# Minibinder variants against an alphaproteobacterial Tat pathway signal protein

The target is a Tat pathway signal protein from Alphaproteobacteria, or possibly one domain of it: MICAAALPLFAVGLCLDREPGAPWVRVQTPGQGPVFVDPTSVRAEGDEKIIRLLDTAETPATSDIYIDLSVNCASPRRAMIVRLTEVKSGKTTEVAPANREPADASDPFMAKLIAFVCDGTPLR

The starting design is an 86-residue minibinder: MSDVELYFRMINSDPEEGFAVAAEVEPGVDPDAPEVRAQKRDALERLGKAYRTLYERPASVREAPSGRLYLAVSKTGKPYEPKRIP

The predicted pose of the binder on its target:
């Protein structure tokens, strides 16, 4: 990302080492690649809810990715990747419903995310 | 530049070891055209990154002997080696 020094809202600093601003919230960092959640992105849809995550690139060759998760709050609770969007281009690829794989519900990050989406438990 | 519509389809699954995903094109698109294959590879690489980062599972894009591109995703922490890719 290239920062425009002439704009008041964007004159604050260089973008190469910044955290994403609002609305992104940092949760647990699995390994060295931080993942962020947009808590304002939750959308109820029948008995499922959709939430958007940001997986930031570490290198110039890799773009940031929006990851849309579908969270089913009925028992057993599950989260599944349903869509990926490359942030730079907007290119989006869907995962057909029959081909979605549930995340491991015992993973601490996924447990926090599901609790937030289903129960409103704070992300931190 | 001609972006094709893609979707992900599971083409192999082992209940304990892992699964494989292909990127499929809409009808009427030549699935073997070099620019289409490049787009399939890019999409699979992005999904693999999501699984590695978000699910903490080994995931890598591979090519079957037939030339078919796929993403192999582990369920065990070891790279998934599918026995057969159609």
């Amino acid at each position: 990302m290239i920062c425009a020094a002439a704009l008041p809202l964007f004159a604050v600093g260089l973008c190469l080492d910044r955290e994403p601003g609002a609305p992104w919230v940092r949760v647990q960092t699995p390994g060295q690649g931080p993942v962020f959640v947009d808590p304002t992105s939750v959308r109820a849809e029948g008995d499922e809810k959709i939430i958007r995550l940001l997986d930031t690139a570490e290198t110039p060759a890799t773009s940031d990715i929006y990851i849309d998760l579908s969270v089913n709050c009925a028992s057993p609770r599950r989260a599944m990747i349903v869509r990926l969007t490359e942030v730079k281009s907007g290119k989006t690829t869907e995962v057909a419903p029959a081909n979605r794989e549930p995340a491991d519900a015992s993973d601490p990050f996924m447990a926090k995310l599901i609790a937030f989406v289903c129960d409103g438990t704070p992300l931190r | 530049m001609s972006d094709v519509e893609l979707y992900f389809r599971m083409i192999n699954s082992d209940p304990e070891e892992g699964f494989a995903v292909a990127a499929e094109v809409e009808p009427g698109v030549d699935p073997d055209a070099p620019e289409v294959r490049a787009q399939k590879r890019d999409a699979l690489e992005r999904l693999g990154k999501a699984y590695r980062t978000l699910y903490e599972r080994p995931a890598s894009v591979r090519e079957a002997p037939s030339g078919r591109l796929y993403l192999a995703v582990s369920k065990t922490g070891k790279p998934y080696e599918p026995k057969r890719i159609p």

The site on the target centres on hydrophobic strand residues (Val35, Leu53, Ile65, Ile67, Leu69, Ile81 and Leu84), together with the helical Phe109 and Met110. Around them lie the charged Asp55, Glu86, Lys91 and Glu101, and a stretch from Thr93 to Asn99 that passes from strand into loop. The binder lays its first helix across the hydrophobic patch and its first strand along that stretch.

All structures and outcomes here are computed, not measured. Mutations are always in the binder, and each design is built from, and compared with, the running best. A mutation is carried forward only where stated.

## Thr53Pro + Tyr55Pro

In the binder's helix, Thr53 grazes target Pro30, Val35 and Asp55. Tyr55 lies against target Ile81, Pro102, Ala103 and Met110 and hydrogen-bonds to the backbone of Ile81 and Glu101. With both prolines in place, predicted affinity decreases relative to the starting design.

No reliable bound arrangement emerges. The prolines probably distort the helix, and the tyrosine's ring and hydroxyl are gone too, but the two mutations cannot be judged separately.

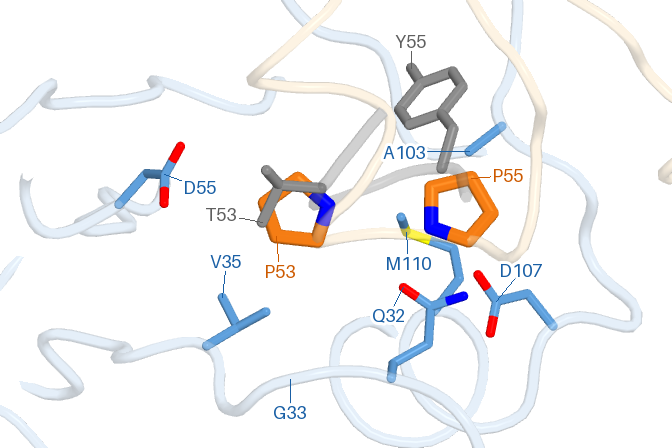
Thr53Pro + Tyr55Pro, with old side chains in gray, new ones in orange, and target residues including Val35, Asp55, Ala103 and Met110 in blue. Dashes in these pictures mark polar contacts in a single prediction; the discussion ignores those that don't recur across predictions.

## Tyr51Trp

Tyr51, also in the helix, rests on target Ile81. Put simply, Tyr51Trp is predicted to leave the binder sticking about as tightly as before.

Tryptophan keeps that contact, although hydrogen bonds from elsewhere in the binder to target Asn99 and Ile81 drop out. Either aromatic ring seems able to cover the isoleucine.

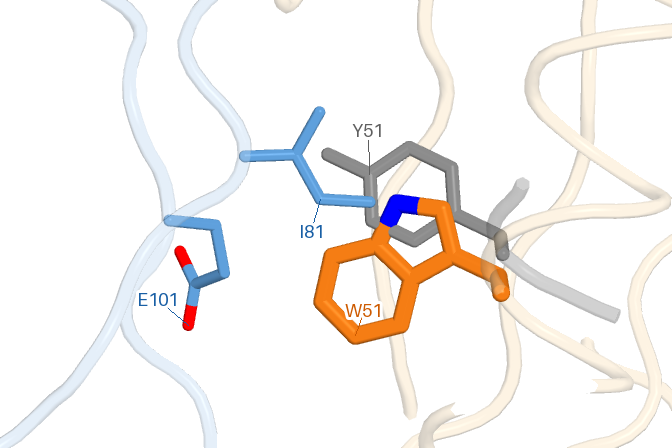
Tyr51Trp beside target Ile81 and Glu101.

## Tyr7Phe + Leu54Phe

Tyr7, in the first strand, only brushes target Thr93 and Glu94, whereas the helix's Leu54 nestles among target Val35, Leu53, Ile67, Ile81, Phe109 and Met110. Once both become phenylalanine, the binder is expected to be weaker.

The complex cannot be modelled with confidence. A rigid ring may fit poorly in the leucine's pocket, though a contribution from Tyr7Phe cannot be excluded.

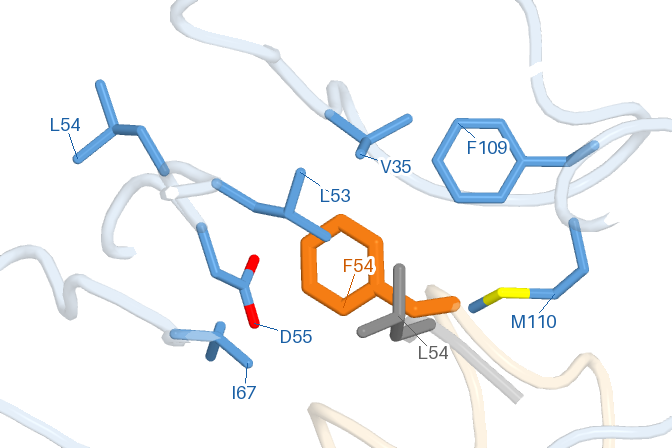
Leu54Phe among target Val35, Leu53, Ile67, Phe109 and Met110.

## Leu54Arg

Here Leu54 alone changes, within the same hydrophobic pocket. The computed binding call for Leu54Arg is a loss.

The binder finds no convincing position on the target. The likely cost is burying a long, charged side chain among nonpolar groups that cannot replace the water it gives up.

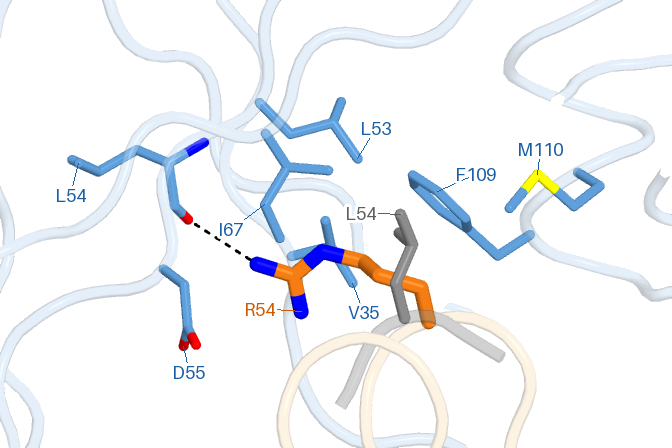
Leu54Arg with target Val35, Leu53, Ile67, Phe109 and Met110.

## Tyr51Arg

This mutation replaces the ring that covers target Ile81. When Tyr51Arg is introduced into the running best, predicted binding declines.

The bound geometry is too uncertain to assign new contacts. Since tryptophan is tolerated here, the position appears to need a broad, uncharged face against the isoleucine.

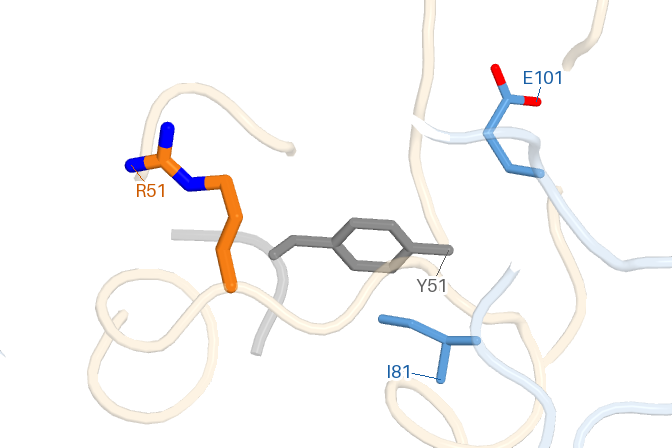
Tyr51Arg, overlaid on the earlier design's pose, near target Ile81 and Glu101.

## Phe8Gln

In the binder's strand, Phe8 sets its ring on target Thr93 and Val95, while its backbone hydrogen-bonds to Glu94 and Asn99. Following Phe8Gln, modelled affinity for the target decreases.

No well-defined complex results. Glutamine could make the same backbone bonds, which suggests that the ring's packing helps hold the strand in place.

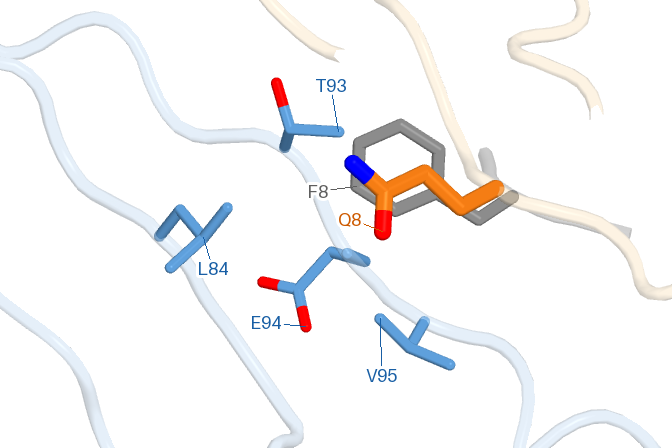
Phe8Gln next to target Leu84, Thr93, Glu94 and Val95.

## Met10Ile

Further along the strand, Met10 touches target Asn99 and hydrogen-bonds to it through its backbone. In short, Met10Ile is expected to make the binder stick much as before.

Isoleucine still meets Asn99, though without the hydrogen bond, and binder Phe8 trades its own bond to that residue for one to the backbone of target Ala96. These changes may roughly cancel.

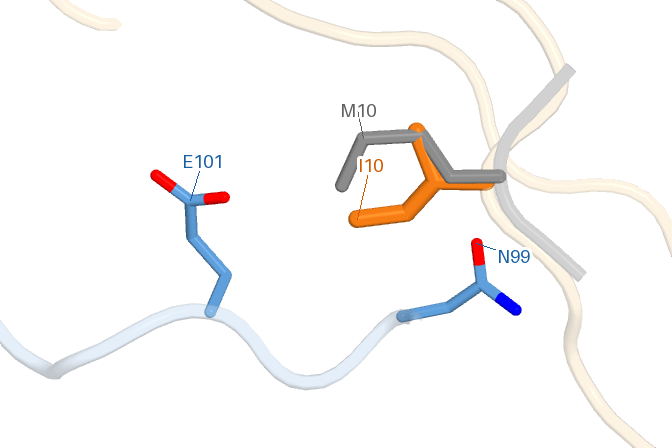
Met10Ile near target Asn99 and Glu101.

## Tyr7Thr

Despite its size, Tyr7 makes only glancing contact with target Thr93 and Glu94. Once Tyr7Thr is introduced, the design is predicted to be a far tighter binder, and it becomes the running best.

Thr7 sits against target Ala96, and binder Phe8 gains a backbone bond to Ala96 in place of the one to Asn99. Binder Tyr55 loses its hydrogen bond to target Ile81 and its contact with Pro102. Threonine is β-branched and favors strands, so it may steady the pairing between the chains. The new backbone bond is unlikely to be the whole explanation, because it also appears with Met10Ile.

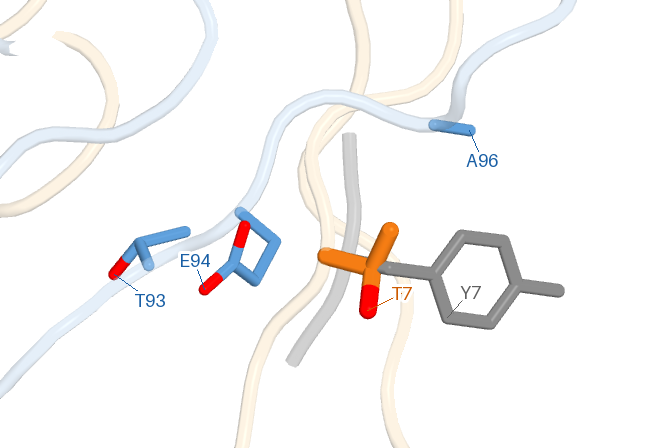
Tyr7Thr alongside target Thr93, Glu94 and Ala96.

## Gln39Glu

Gln39, in the helix, hydrogen-bonds to target Lys91. The predicted binding call for Gln39Glu is no appreciable change.

Glutamate forms a salt bridge with the lysine, while binder Asp3 loses touch with it and binder Arg52 gains a backbone bond to target Gln32. A charge pair competing with water may be worth little more than the hydrogen bond it replaces.

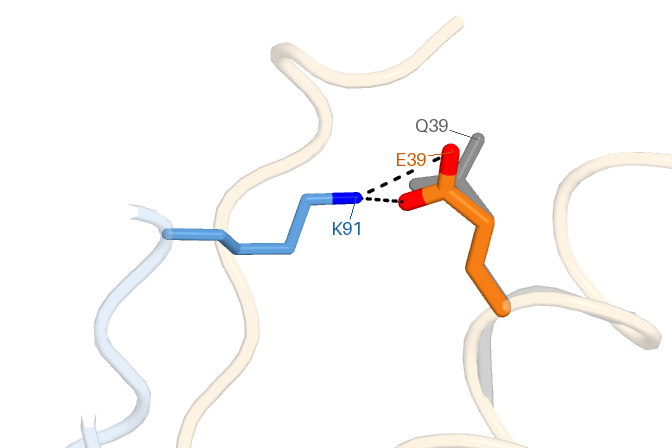
Gln39Glu facing target Lys91.

## Met10Pro

In the running best, Met10 still leans on target Asn99 and bonds to it through the backbone. When Met10Pro is introduced, computed binding declines.

Proline contacts target Ala98 and Asn99 but makes no hydrogen bond. Isoleucine also gives up that bond without penalty, so the likelier problem is proline's constrained backbone, which suits a strand poorly.

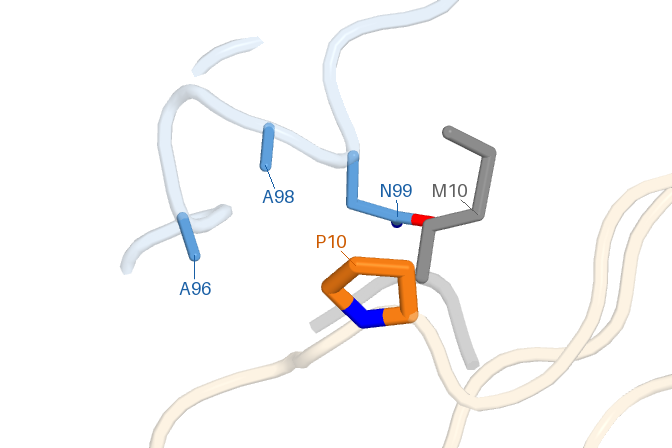
Met10Pro with target Ala96, Ala98 and Asn99.

## Gln39Tyr

This mutation puts a ring in place of the amide that bonds to target Lys91. Against the running best, predicted affinity following Gln39Tyr decreases.

Tyrosine merely lies against the lysine, and contacts from binder Asp3 to target Lys91 and from binder Leu47 to target Ile81 disappear. Taken with Gln39Glu, this suggests that the lysine is best served by a flexible hydrogen-bond acceptor.

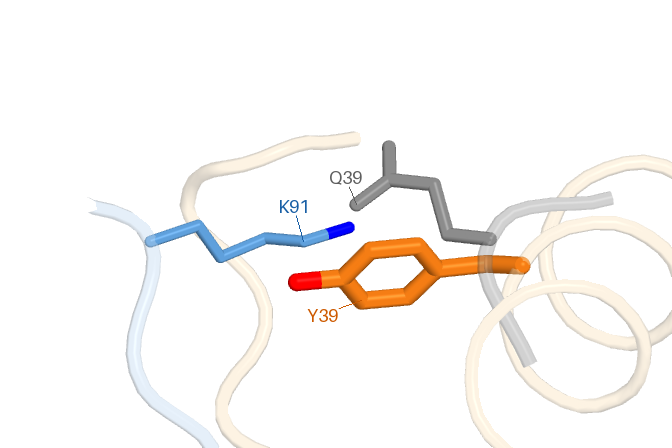
Gln39Tyr beside target Lys91.

## Leu6His + Ala50Leu

The strand's Leu6 skims target Thr93 and Glu94, and the helix's Ala50 just reaches target Ile67 and Ile81. Put simply, the pair is predicted to make the binder stick far less tightly.

His6 has only faint contact with target Glu94. Leu50 presses on target Ile67, Ile81 and Leu84, but binder Asp3 and Gln39 part from target Lys91, and binder Leu47 from target Ile81. The extra bulk may prop the helix away from the surface, although neither mutation is tested alone.

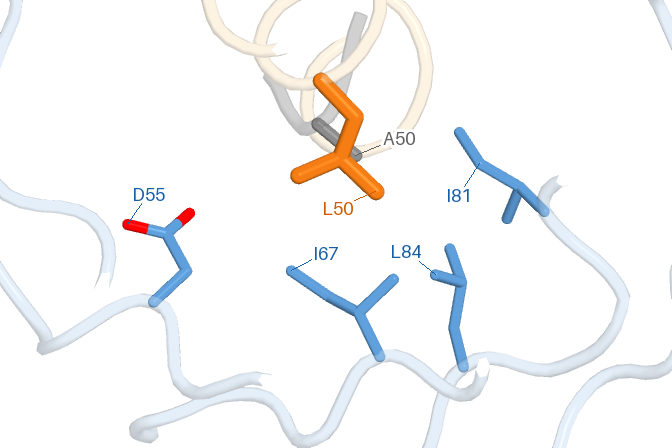
Ala50Leu among target Asp55, Ile67, Ile81 and Leu84.

## Arg52Thr

Arg52, in the helix, is in marginal contact with target Gly31 and Gln32. With Arg52Thr, the design is modelled as a weaker binder.

Threonine settles against Gln32, so the contacts do not explain the result. One possibility is that threonine supports a helix less well than arginine does.

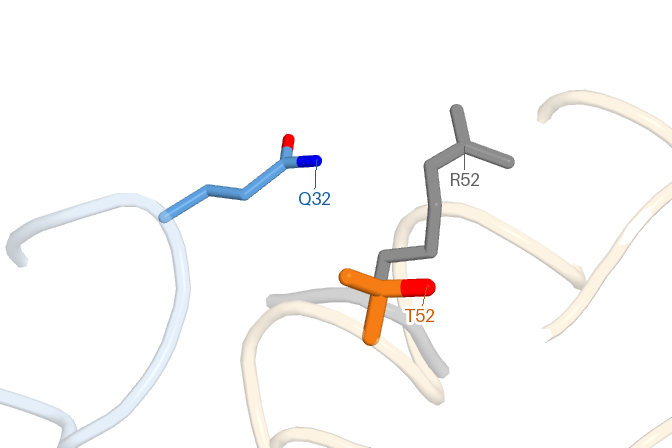
Arg52Thr near target Gln32.

## Leu47Phe + Glu56Asn

The helix's Leu47 covers target Ile81 and Leu84, and Glu56, in the following loop, touches target Pro30. The computed binding call for the pair is a loss.

Phe47 keeps the leucine's partners and adds target Val95, while Asn56 makes no lasting contact and binder Leu54 loses target Met110. The larger ring may shift the helix, or the loop contact may matter; this design cannot distinguish the two.

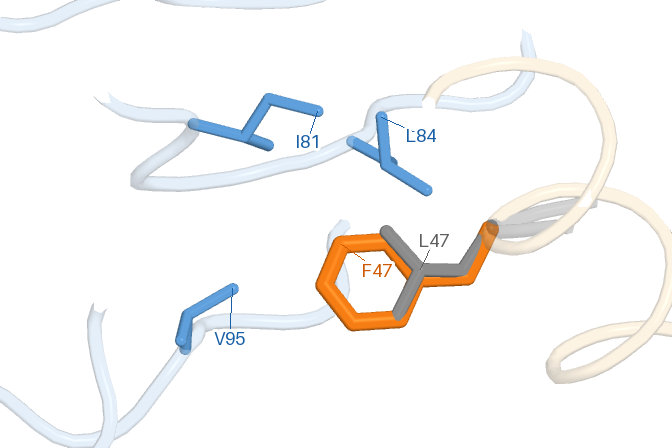
Leu47Phe against target Ile81, Leu84 and Val95.

## Ala50Glu

The methyl group of Ala50 sits just within reach of target Ile67 and Ile81. When Ala50Glu enters the running best, predicted binding declines sharply.

The binder can no longer be placed reliably. Glutamate probably brings too much bulk and charge into a tight hydrophobic space. The design containing Ala50Leu is also consistent with a size limit here.

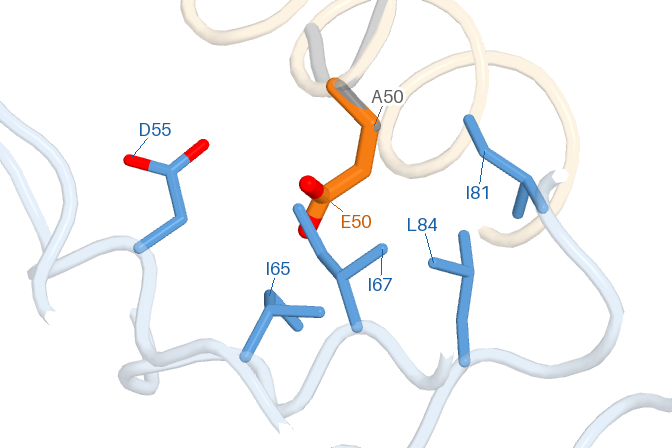
Ala50Glu, overlaid on the earlier design's pose, with target Asp55, Ile65, Ile67, Ile81 and Leu84.

## Arg46Glu

In the running best, the helix's Arg46 lies along target Ile65, without the salt bridge to Glu86 that it makes in the starting design. Following Arg46Glu, computed affinity decreases greatly.

Glutamate keeps the Ile65 contact but places its negative charge close to target Glu86. Repulsion between the carboxylates is the likely cause.

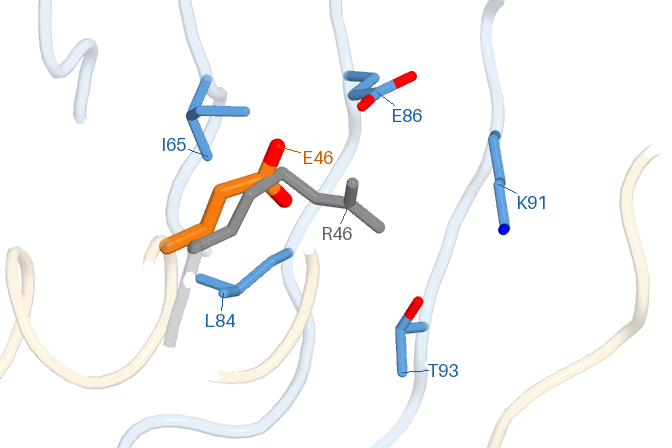
Arg46Glu near target Ile65, Glu86 and Lys91.

## Arg46Asn

The same arginine on target Ile65 now gives way to a short, neutral amide. In plain terms, Arg46Asn is predicted to make the binder stick more tightly, and it joins Tyr7Thr in the running best.

Asparagine retains the Ile65 contact and hydrogen-bonds to target Glu86. Along the helix, binder Lys49 gains a bond to the backbone of target Thr56, and binder Thr53 and Tyr55 meet target Asp55 and Asp107, respectively. A compact donor may satisfy Glu86 while letting the helix seat more closely.

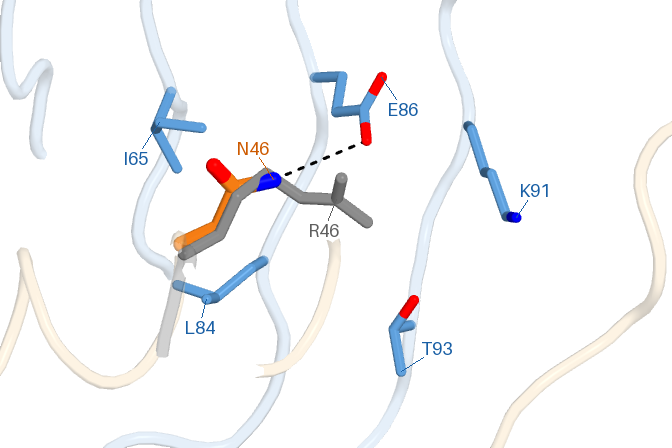
Arg46Asn with target Ile65, Glu86 and Lys91.

## Arg9Ser

Arg9, in the strand, rests against target Ala96. Once Arg9Ser is introduced, the binder is expected to be weaker.

Serine only skims target Asn99. Elsewhere, binder Lys49 gains packing against target Asp55, and binder Tyr55 leaves target Asp107. Arginine's long aliphatic stem probably covers Ala96 in a way that serine cannot.

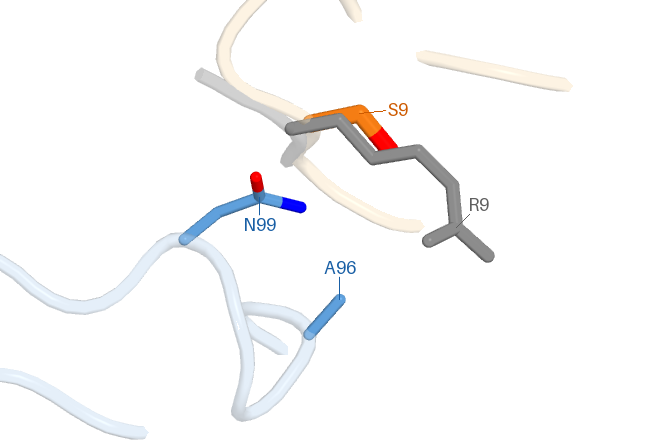
Arg9Ser beside target Ala96 and Asn99.

## Phe8Tyr + Thr53His

Phe8 now contacts target Leu84, Thr93, Glu94 and Val95 and pairs with the backbone of Glu94 and Ala96. Thr53 touches and hydrogen-bonds to target Asp55, and its backbone bonds to Thr29. The predicted binding call for Phe8Tyr + Thr53His is a gain, and both mutations are kept.

Tyr8 preserves the backbone pairing and the contacts with target Thr93 and Val95, while His53 maintains both interactions with target Asp55. Binder Lys49 gives up its salt bridge to Asp55 and its bond to target Thr56 for a bond to the backbone of target Ser63, and binder Leu54 loses target Val35. The contacts offer no clear reason for the gain, and neither mutation can be credited alone.

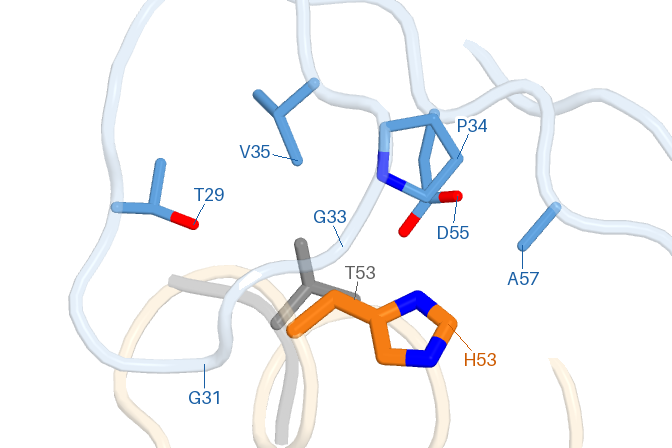
Thr53His among target Thr29, Val35, Asp55 and Ala57.

## The overall best design

The best design carries Tyr7Thr + Phe8Tyr + Arg46Asn + Thr53His. It is predicted to bind far better than the starting design, and its interface is modelled with confidence.

Its sequence is: MSDVELTYRMINSDPEEGFAVAAEVEPGVDPDAPEVRAQKRDALENLGKAYRHLYERPASVREAPSGRLYLAVSKTGKPYEPKRIP

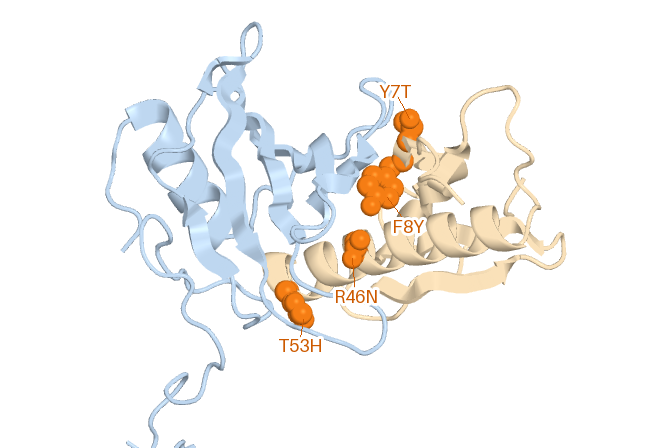
The whole final complex, with the target in pale blue, the binder in pale orange and the side chains that differ from the start as orange spheres.

## What this target wants from a binder

The predictions favor a helix that fits closely onto the target's hydrophobic patch. On the binder, this means leucine in the pocket at 54, an aromatic ring at 51 and a small residue such as alanine at 50. Leu47 and Tyr55 also look worth keeping, though they change only in paired mutations.

They also favor a strand paired with the backbone of target Glu94 and Ala96. Threonine at binder position 7 gives the largest predicted gain, and it is best accompanied by an aromatic ring at 8, a long side chain such as arginine at 9, and methionine or isoleucine at 10.

At the charged rim, hydrogen-bonding partners appear sufficient: binder Asn46 for target Glu86, glutamine or glutamate at 39 for target Lys91, and histidine or threonine at 53 for target Asp55.

The predictions disfavor proline in the binder's helix or strand, charge at 50, 51 or 54, an acid at 46, tyrosine at 39 and threonine at 52. On the less direct evidence of paired mutations, they also argue against added bulk at 47, 50 or 54.